# Fitting an antibody to an HxlR family regulator

How can one antibody surface suit nonpolar helix side chains, a histidine-bearing loop and several arginines at once? The first favor burial, the second offers rings and hydrogen-bonding groups, and the third need water or polar partners. This is the problem posed by a site on an HxlR family transcriptional regulator from Actinomycetes.

Target sequence: MDSDTDVPASAALASAGRLLVAGAAGPGCASRPVLEQVTTRWGMLIIAALIHGPHRFSRLRARVEGISQKMLSQHLKALVRANLVHREVEPTVPPQVTYSLTPLGESLSVPLTGLLSWFGAHTAELLAEPAAPGVGSAASPVAAAS

Starting antibody Fv: VH: QVQLQQSRAELARPGASVKMSCKASGYNLVHYIIQWVKQRPGQALEWIGYIFPVLGELKNNQKFKDKATLTADKSSSTAYMQLSSLTSDDSAVYYCARPFQEDAYWGQGTTLTVSS VL: DIVLTQSPAILSVTPGDSVSLSCRASQSVDLYLHWYQQRSHESPRLLITYKKRLASGIPSRFSGNGSGTDFTLNINSVETEDFGMYFCQQSYSTPSTFGGGTKLEIK

Here is the predicted structure of the unmutated complex.
């Protein structure tokens, strides 16, 4: 028996299974487009870049190395629509636009950076070839932003 | 409660090295920038650099490029700064901080005294 | 390097006064300007981030405004706990830099 919670272990496993099937990965789930958006290379990197705080479009594009203007614009629109990114317009002439994480977006950034951190911690193991005499290649699987 | 706890005051000889720590509690250090700042008595704060552990991002002030080495240990939620080839000019209070968020925190500072 | 010039160097006030502290950048830092308070023998505390965003736990009597090179920290109705040093920091370009500070002291 593995849990000190008030929920029985078998009920916890059943709840987790139902959440995975009925969650964003399940067919017909309303949040599936958001899951797909966030788990792309660009979605994860955009959210990670905004952890540092708000950015103008051009500054954000520079931080997500290699992203096109079209791709960044498309992803930002989707993230704003999903309430993960806040688009602030300062009423100046011309208007100044800034993107930041919403509270929901900030909460999502923790599991996303956890995933990225896991890859960073296990890079040597992930690149090691079975039975090969050496360490795996020096290539990093999470260097997508360059 | 979120806290950055820095290591104790250091007394060092010229030419030595010292490694200071900054341990995060109440949150996971890997998800945020940790900056390091130097403050000599009566002087302005000087930015040494920052580390963003989750992305492996490291930015250094060129002034401190050969002086300070910044690292982090994700498993202990601790950031480190090593100062090398110490001189009396390195005598200062050194701060670590999680900056640029509305929930920002500063460590209490580590005093380094370099004397012969 | 971007130089931040704070003025005045010393500001003597009576509790209840309202004050404005200035930070001028040698070139535009856009919105990337932050304000800190440092009381004697204490570490800095963030007050305002990204020119106008109030930090958690900071009273609403503090506010920030400005444009790319000229920034202001406002303290409405100074309280006795507000005396100390105030610094600005830019995070627009590397290296990040700090202003020389303004000392807010009791008159």
């Amino acid at each position: 028996m593995d849990s000190d919670t008030d929920v029985p272990a078998s009920a916890a496993l059943a709840s987790a299974g139902r959440l995975l099937v009925a969650g964003a990965a399940g067919p017909g789930c309303a949040s599936r487009p958001v899951l797909e958006q966030v788990t792309t290379r660009w979605g994860m990197l955009i959210i990670a870049a905004l952890i540092h705080g708000p950015h103008r479009f051009s500054r954000l594009r520079a931080r997500v190395e290699g992203i096109s203007q079209k791709m960044l614009s498309q992803h930002l629109k989707a993230l704003v629509r999903a309430n993960l990114v806040h688009r602030e317009v300062e009423p100046t002439v011309p208007p100044q636009v800034t993107y930041s994480l919403t509270p929901l977006g900030e909460s999502l950034s923790v599991p996303l950076t956890g995933l990225l951190s896991w890859f960073g911690a296990h890079t040597a193991e992930l690149l090691a070839e079975p039975a090969a005499p050496g360490v795996g290649s020096a290539a990093s699987p999470v260097a997508a932003a360059s | 409660q979120v806290q950055l706890q820095q290591s104790r005051a250091e007394l060092a000889r010229p030419g030595a090295s010292v490694k200071m720590s900054c341990k995060a509690s109440g949150y996971n250090l890997v998800h945020y920038i940790i900056q390091w700042v130097k403050q000599r008595p009566g002087q302005a704060l000087e930015w040494i650099g920052y580390i963003f552990p989750v992305l492996g991002e490291l930015k250094n002030n060129q002034k401190f490029k050969d002086k300070a080495t910044l690292t982090a240990d994700k498993s202990s939620s601790t950031a480190y700064m090593q100062l090398s080839s110490l001189t009396s000019d390195d005598s200062a209070v050194y701060y670590c901080a999680r900056p640029f968020q509305e929930d920002a925190y500063w460590g209490q500072g580590t005093t380094l005294t370099v004397s012969s | 390097d971007i130089v931040l010039t704070q003025s005045p160097a010393i500001l003597s006030v009576t509790p209840g006064d309202s004050v404005s502290l200035s930070c001028r950048a040698s070139q535009s830092v856009d919105l990337y300007l932050h304000w800190y308070q440092q009381r004697s023998h204490e570490s800095p505390r963030l007050l305002i981030t990204y020119k106008k965003r109030l930090a958690s736990g900071i009273p609403s009597r503090f506010s920030g405004n400005g444009s790319g090179t000229d920034f202001t920290l406002n303290i409405n109705s100074v309280e006795t706990e507000d005396f100390g040093m105030y610094f600005c920091q830019q995070s627009y370009s590397t290296p990040s830099t700090f202003g020389g500070g303004t000392k807010l002291e009791i008159k």

All structures and effects on binding are computed rather than measured, and reflect a prediction model's judgment of the interface. Numbering is sequential along each chain. Each step modifies the baseline, the best design so far.

## Heavy-chain loops and their light-chain neighbors

What comes of heavy-chain H to I at position 31 and I to E at position 33? The pair is predicted to be harmless, with no gain, so the baseline stays. I31 still touches target T113 but loses the hydrogen bond to it and the contact with target V110. E33 keeps touching target H52 and adds a salt bridge to target R63. These changes may cancel.

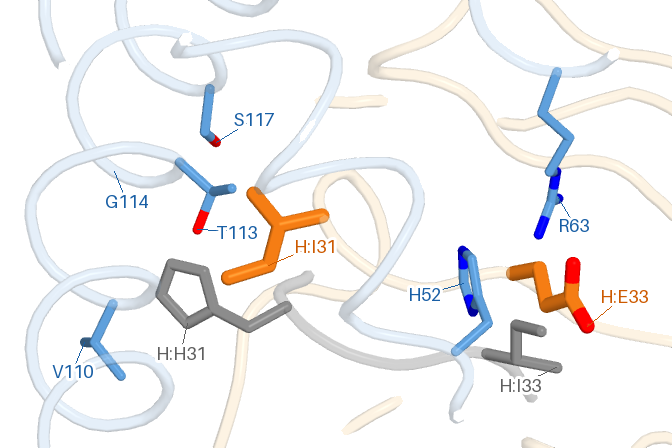
Heavy-chain H31I and I33E are shown near target H52, R63, V110 and T113, with old side chains gray, new ones orange and target residues blue. Each close-up shows one of several predicted models, with close polar atoms joined by dashes; a bond that most other predictions lack is treated as absent in the text.

What about heavy-chain E to S at position 102 and D to T at position 103? This step is computed to be neutral and is not kept. Neither CDR-H3 position has a stable target contact before or after, which may explain why removing two charges matters little.

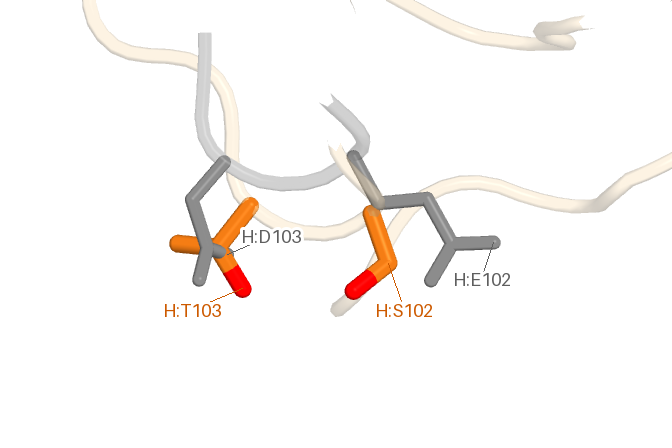
Heavy-chain E102S and D103T are shown with no target residue nearby.

How does heavy-chain H to F at position 31 fare with light-chain Y to R at position 92? The combination is predicted to be very harmful and is dropped. The complex cannot be modelled reliably, so explanations are tentative: phenylalanine cannot make histidine's hydrogen bond to target T113, and arginine brings a like charge near target R59.

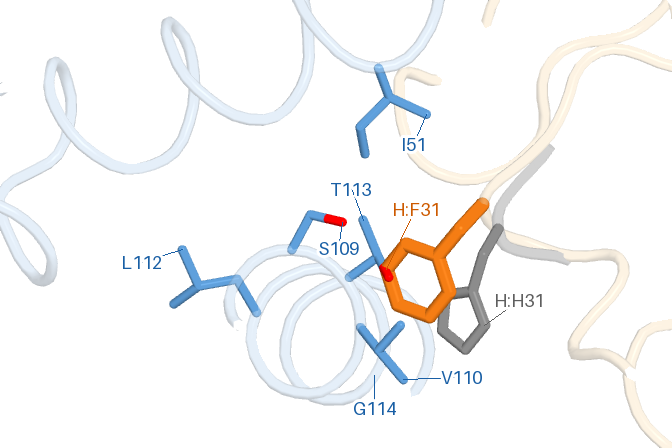
Heavy-chain H31F is overlaid on the earlier pose beside target V110 and T113.

## Around the target's loop and arginines

What follows from heavy-chain I to L at position 33, with light-chain R to L at position 53 and S to F at position 91? These replacements are computed to be strongly unfavorable and are discarded. The new contacts are uncertain, but light-chain L53 cannot keep the salt bridge to target E88, and F91 may crowd a backbone hydrogen bond to target R59.

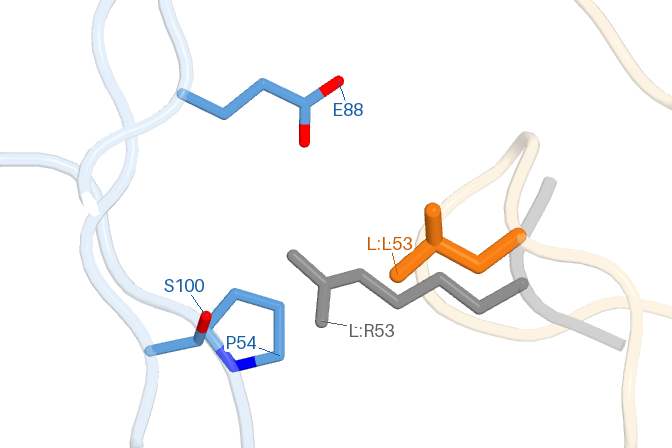
Light-chain R53L appears with target P54 and E88.

And heavy-chain I to V at position 33, with light-chain L to V at position 31 and Y to F at position 92? The step is predicted to be very harmful, leaving the baseline unchanged. The original residues meet target H52, R56 and R59, respectively. Trimming all three may loosen the fit, though no dependable structure shows this.

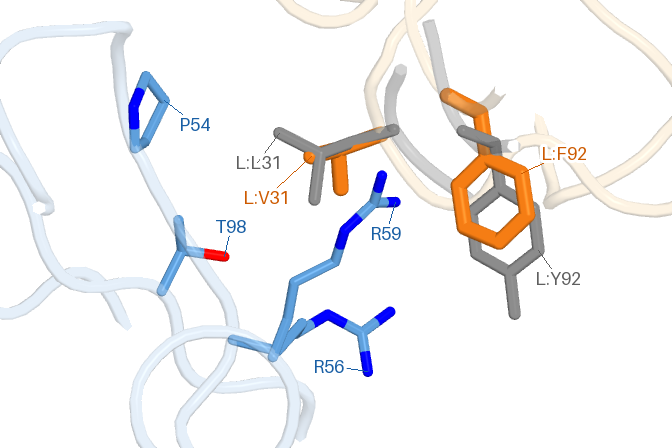
Light-chain L31V and Y92F appear with target R56 and R59.

What does heavy-chain L to A at position 55 do alongside light-chain D to F at position 30 and R to S at position 53? The set is computed to be highly unfavorable and is set aside. Its placement is unresolved. Alanine may fall short of target A48, and the light chain loses the charges that paired with target R56 and E88.

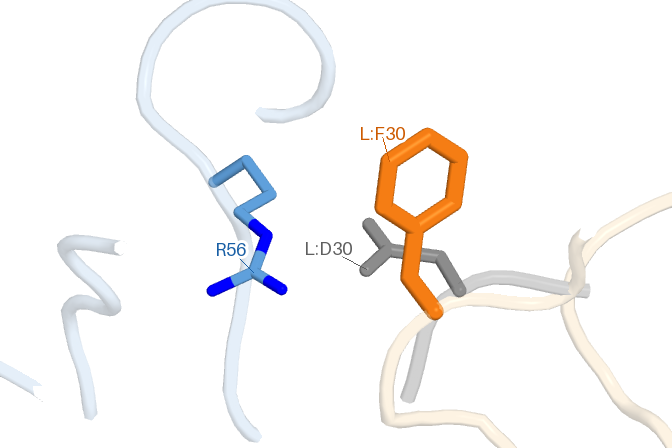
Light-chain D30F is overlaid on the earlier pose beside target R56.

## Where the loop meets the helices

How do heavy-chain I to S at position 33 and L to M at position 55 compare with the baseline? They are predicted to be helpful and are carried forward. S33 retains contact with target H52 and adds a hydrogen bond. In CDR-H2, M55 rests against target A48 as leucine does. Either the new bond or methionine's flexible nonpolar chain could be responsible.

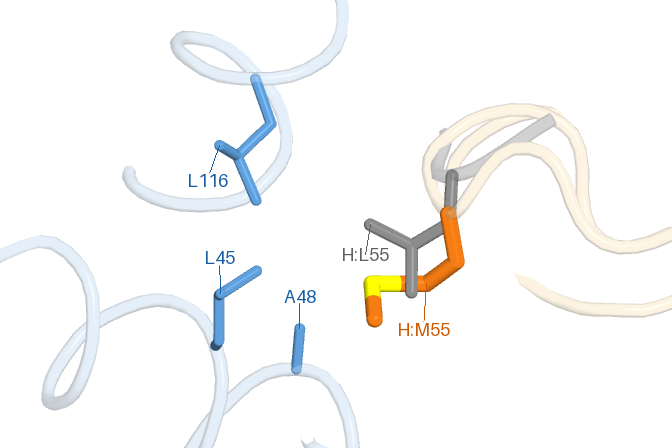
Heavy-chain L55M is shown among target L45, A48 and L116.

What happens with heavy-chain S to N at position 33 and F to W at position 100, plus light-chain Y to L at position 32? The result is computed to be strongly unfavorable and is not retained. No reliable arrangement emerges. Both heavy-chain residues grow beside target H52, while leucine lacks the hydroxyl and ring of a tyrosine that engages target H55 and R59.

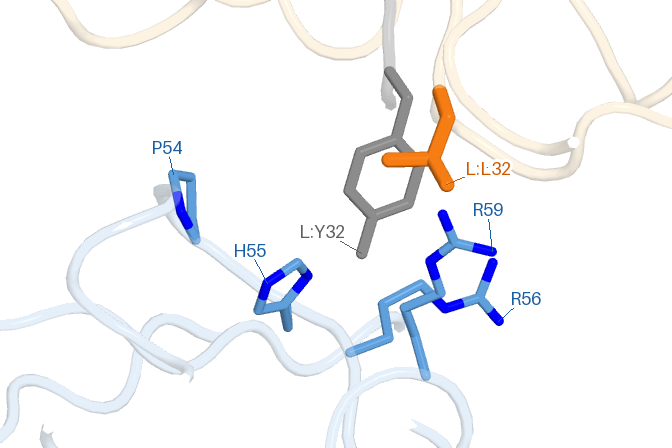
Light-chain Y32L appears with target H55 and R59.

What of heavy-chain V to Q at position 30, with light-chain D to N at position 30 and L to G at position 31? This is predicted to be very harmful, so the baseline holds. The valine only grazes target S117, whereas both light-chain residues engage target R56. Losing their charge and bulk is a plausible cause, although the new geometry is uncertain.

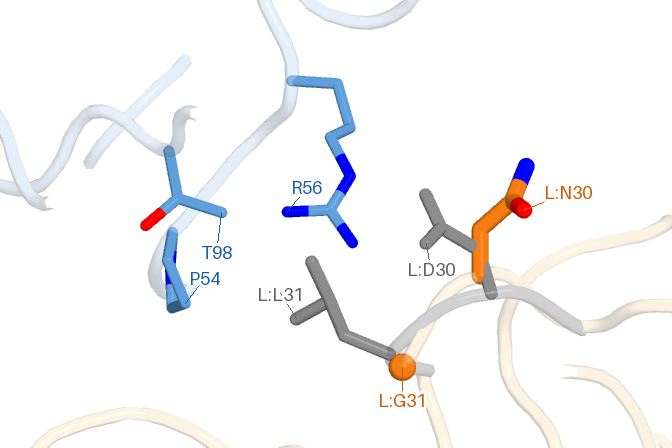
Light-chain D30N and L31G are overlaid on the earlier pose near target P54, R56 and T98.

Where do heavy-chain H to Q at position 31 and light-chain L to F at position 31 lead? The pair is computed to be favorable and joins the baseline. Heavy-chain Q31 touches target T113 without histidine's hydrogen bond. Light-chain F31 reaches target P54, H55, R56 and T98, where leucine reaches only R56. The broader ring may outweigh the lost bond and a lost salt bridge between light-chain K52 and target E90.

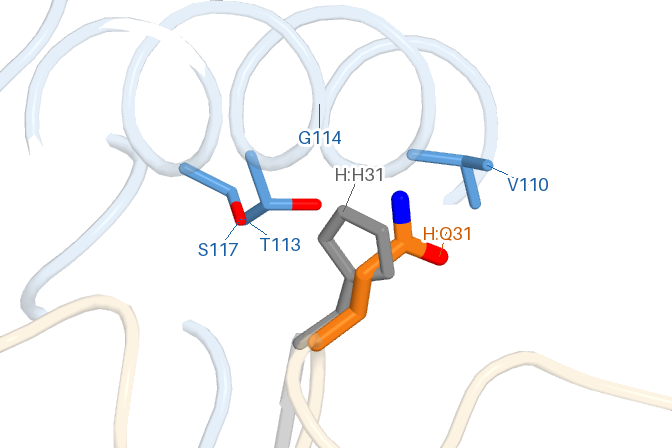
Heavy-chain H31Q is shown beside target V110 and T113.

What results from heavy-chain V to I at position 30, with light-chain D to T at position 30 and Y to W at position 92? The step is predicted to be severely harmful and is dropped. Without a trustworthy structure, possible causes are the missing charge opposite target R56 and an oversized ring against target R59.

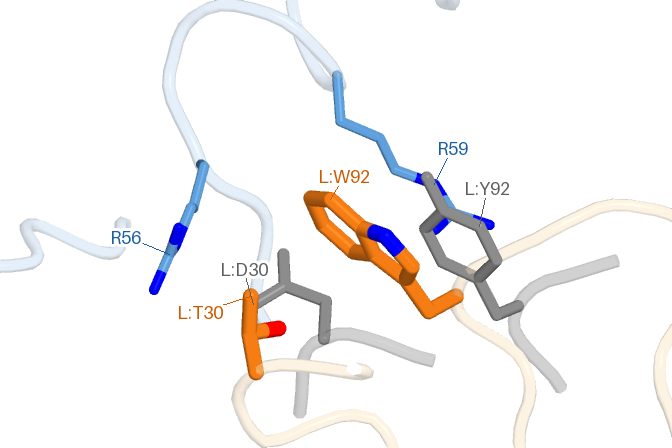
Light-chain Y92W and D30T appear with target R56 and R59.

How about heavy-chain N to D at position 28 and S to I at position 33, with light-chain R to M at position 53? Together they are predicted to be helpful, and all are kept. Heavy-chain D28 newly brushes target S117. The restored I33 touches target H52 and hydrogen-bonds to it through its own backbone, needing no serine hydroxyl. Light-chain M53 stays against target P54 but gives up the salt bridge to target E88. Added packing may explain the gain, as heavy-chain Y32 now meets target H52 and heavy-chain M55 meets target L45.

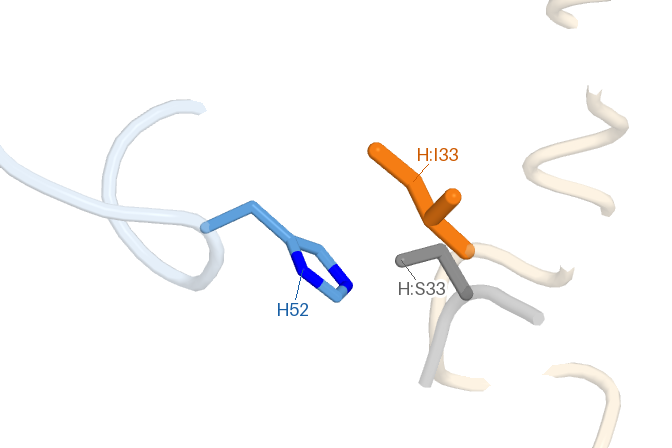
Heavy-chain S33I is shown beside target H52.

## Aromatic contacts along the loop

What is the effect of heavy-chain D to Y at position 28, with light-chain F to L at position 31 and Y to F at position 50? It is computed to be strongly unfavorable, and the baseline stands. Heavy-chain Y28 finds target V110, but light-chain L31 retreats to target R56 alone. Light-chain F50 still touches target G53 and P54 but, lacking a hydroxyl, loses the bond to the target H52 backbone. The light-chain losses probably contribute.

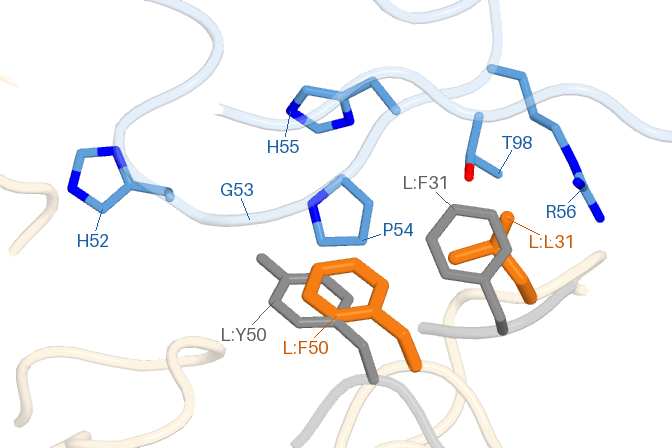
Light-chain Y50F and F31L appear with target H52, G53, P54 and R56.

How does heavy-chain Y to V at position 32 combine with light-chain D to Q at position 30 and S to D at position 91? The trio is predicted to be very harmful and is discarded. Its binding geometry is unclear. Valine removes a ring that lies against target I51 and H52, and glutamine cannot form the salt bridge to target R56.

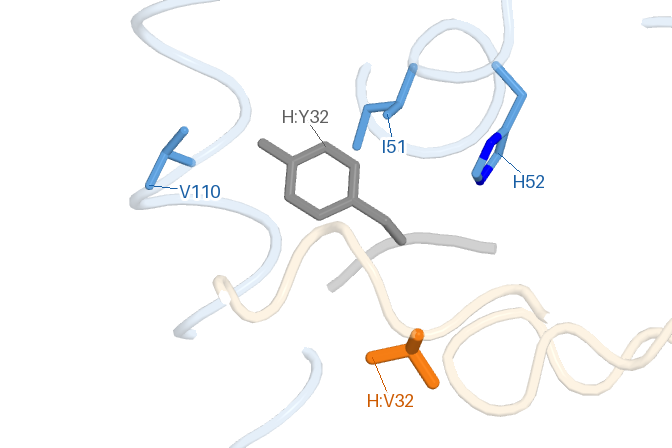
Heavy-chain Y32V is shown near target I51 and H52.

## In and around CDR-H1 and CDR-H3

What do heavy-chain I to L at position 33 and P to A at position 99 bring? They are computed to be unfavorable and are not adopted. L33 preserves the contacts with target H52, but A99 loses proline's backbone hydrogen bond to it. Other heavy-chain packing against target H52, L45 and S117 also disappears, suggesting that proline's rigidity or isoleucine's shape helps seat the chain.

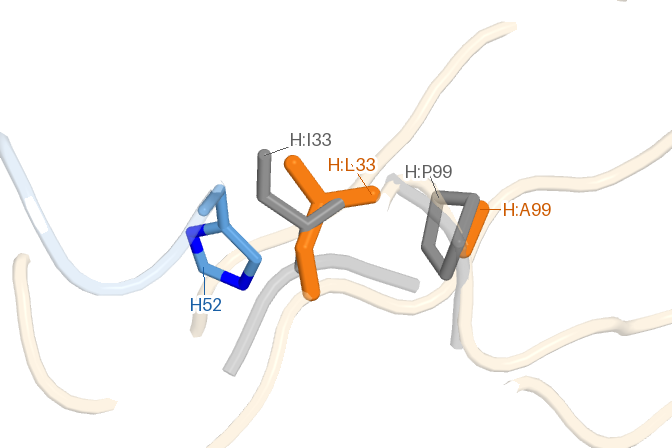
Heavy-chain I33L and P99A appear with target H52.

And heavy-chain I to V at position 34, D to T at position 103 and A to D at position 104? This step is predicted to be helpful and becomes the baseline. None of these positions has a stable target contact before or after, so the contacts do not explain the gain.

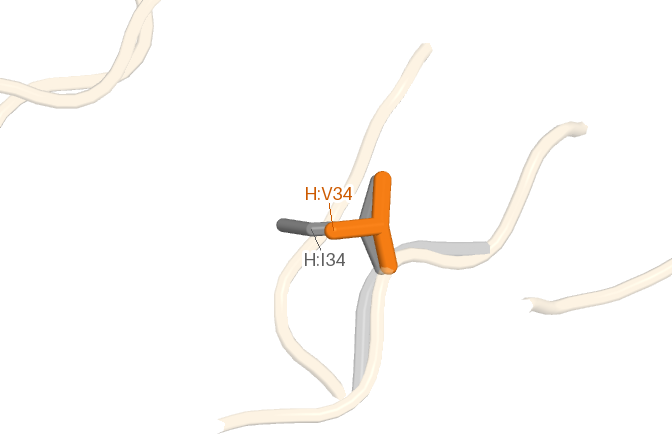
Heavy-chain I34V is shown with no target residue nearby.

What comes of heavy-chain Q to T at position 31, with light-chain D to E at position 30 and S to Y at position 91? The set is computed to be highly unfavorable and is not kept. Heavy-chain T31 still touches target T113 but loses hydrogen bonds to it and to the target V110 backbone. Light-chain E30 retains the salt bridge to target R56, and Y91 gains a backbone hydrogen bond to target R59. Threonine's shorter reach may matter, but these mixed changes hardly explain so large a drop.

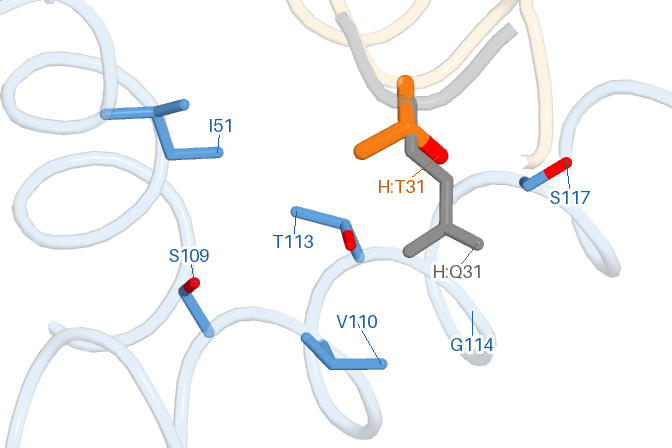
Heavy-chain Q31T is shown beside target V110 and T113.

## The whole interface

The best design is predicted to be far more favorable than the start. It carries heavy-chain D28, Q31, V34, M55, T103 and D104, with light-chain F31 and M53.

Its sequence: VH: QVQLQQSRAELARPGASVKMSCKASGYDLVQYIVQWVKQRPGQALEWIGYIFPVMGELKNNQKFKDKATLTADKSSSTAYMQLSSLTSDDSAVYYCARPFQETDYWGQGTTLTVSS VL: DIVLTQSPAILSVTPGDSVSLSCRASQSVDFYLHWYQQRSHESPRLLITYKKMLASGIPSRFSGNGSGTDFTLNINSVETEDFGMYFCQQSYSTPSTFGGGTKLEIK

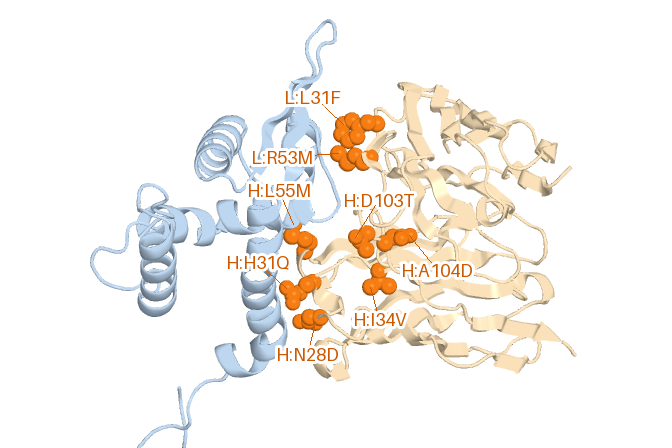
The final complex shows the target in pale blue, the binder in pale orange and side chains that differ from the start as orange spheres.

Every step combines replacements, so individual preferences remain inferences. The predictions favor surrounding target H52 with aromatic and nonpolar side chains, here heavy-chain Y32, I33 and F52. Hydrogen bonds from heavy-chain P99 and Q101 and light-chain Y50 support this patch. Along the target loop, they favor rings at light-chain 31, 32 and 50, with tyrosine hydroxyls at the latter two.

Against the helices, they favor a long polar side chain at heavy-chain 31 for target V110 and T113, and flexible nonpolar heavy-chain M55 for target L45, A48 and A49. Acids complement the arginines: light-chain D30 pairs with target R56, and heavy-chain E57 with target R63.

The predictions discourage stripping rings or hydroxyls from the residues that grip the loop. They also argue for leaving light-chain D30, S91 and Y92 alone, since every step that replaces one is computed to be strongly unfavorable.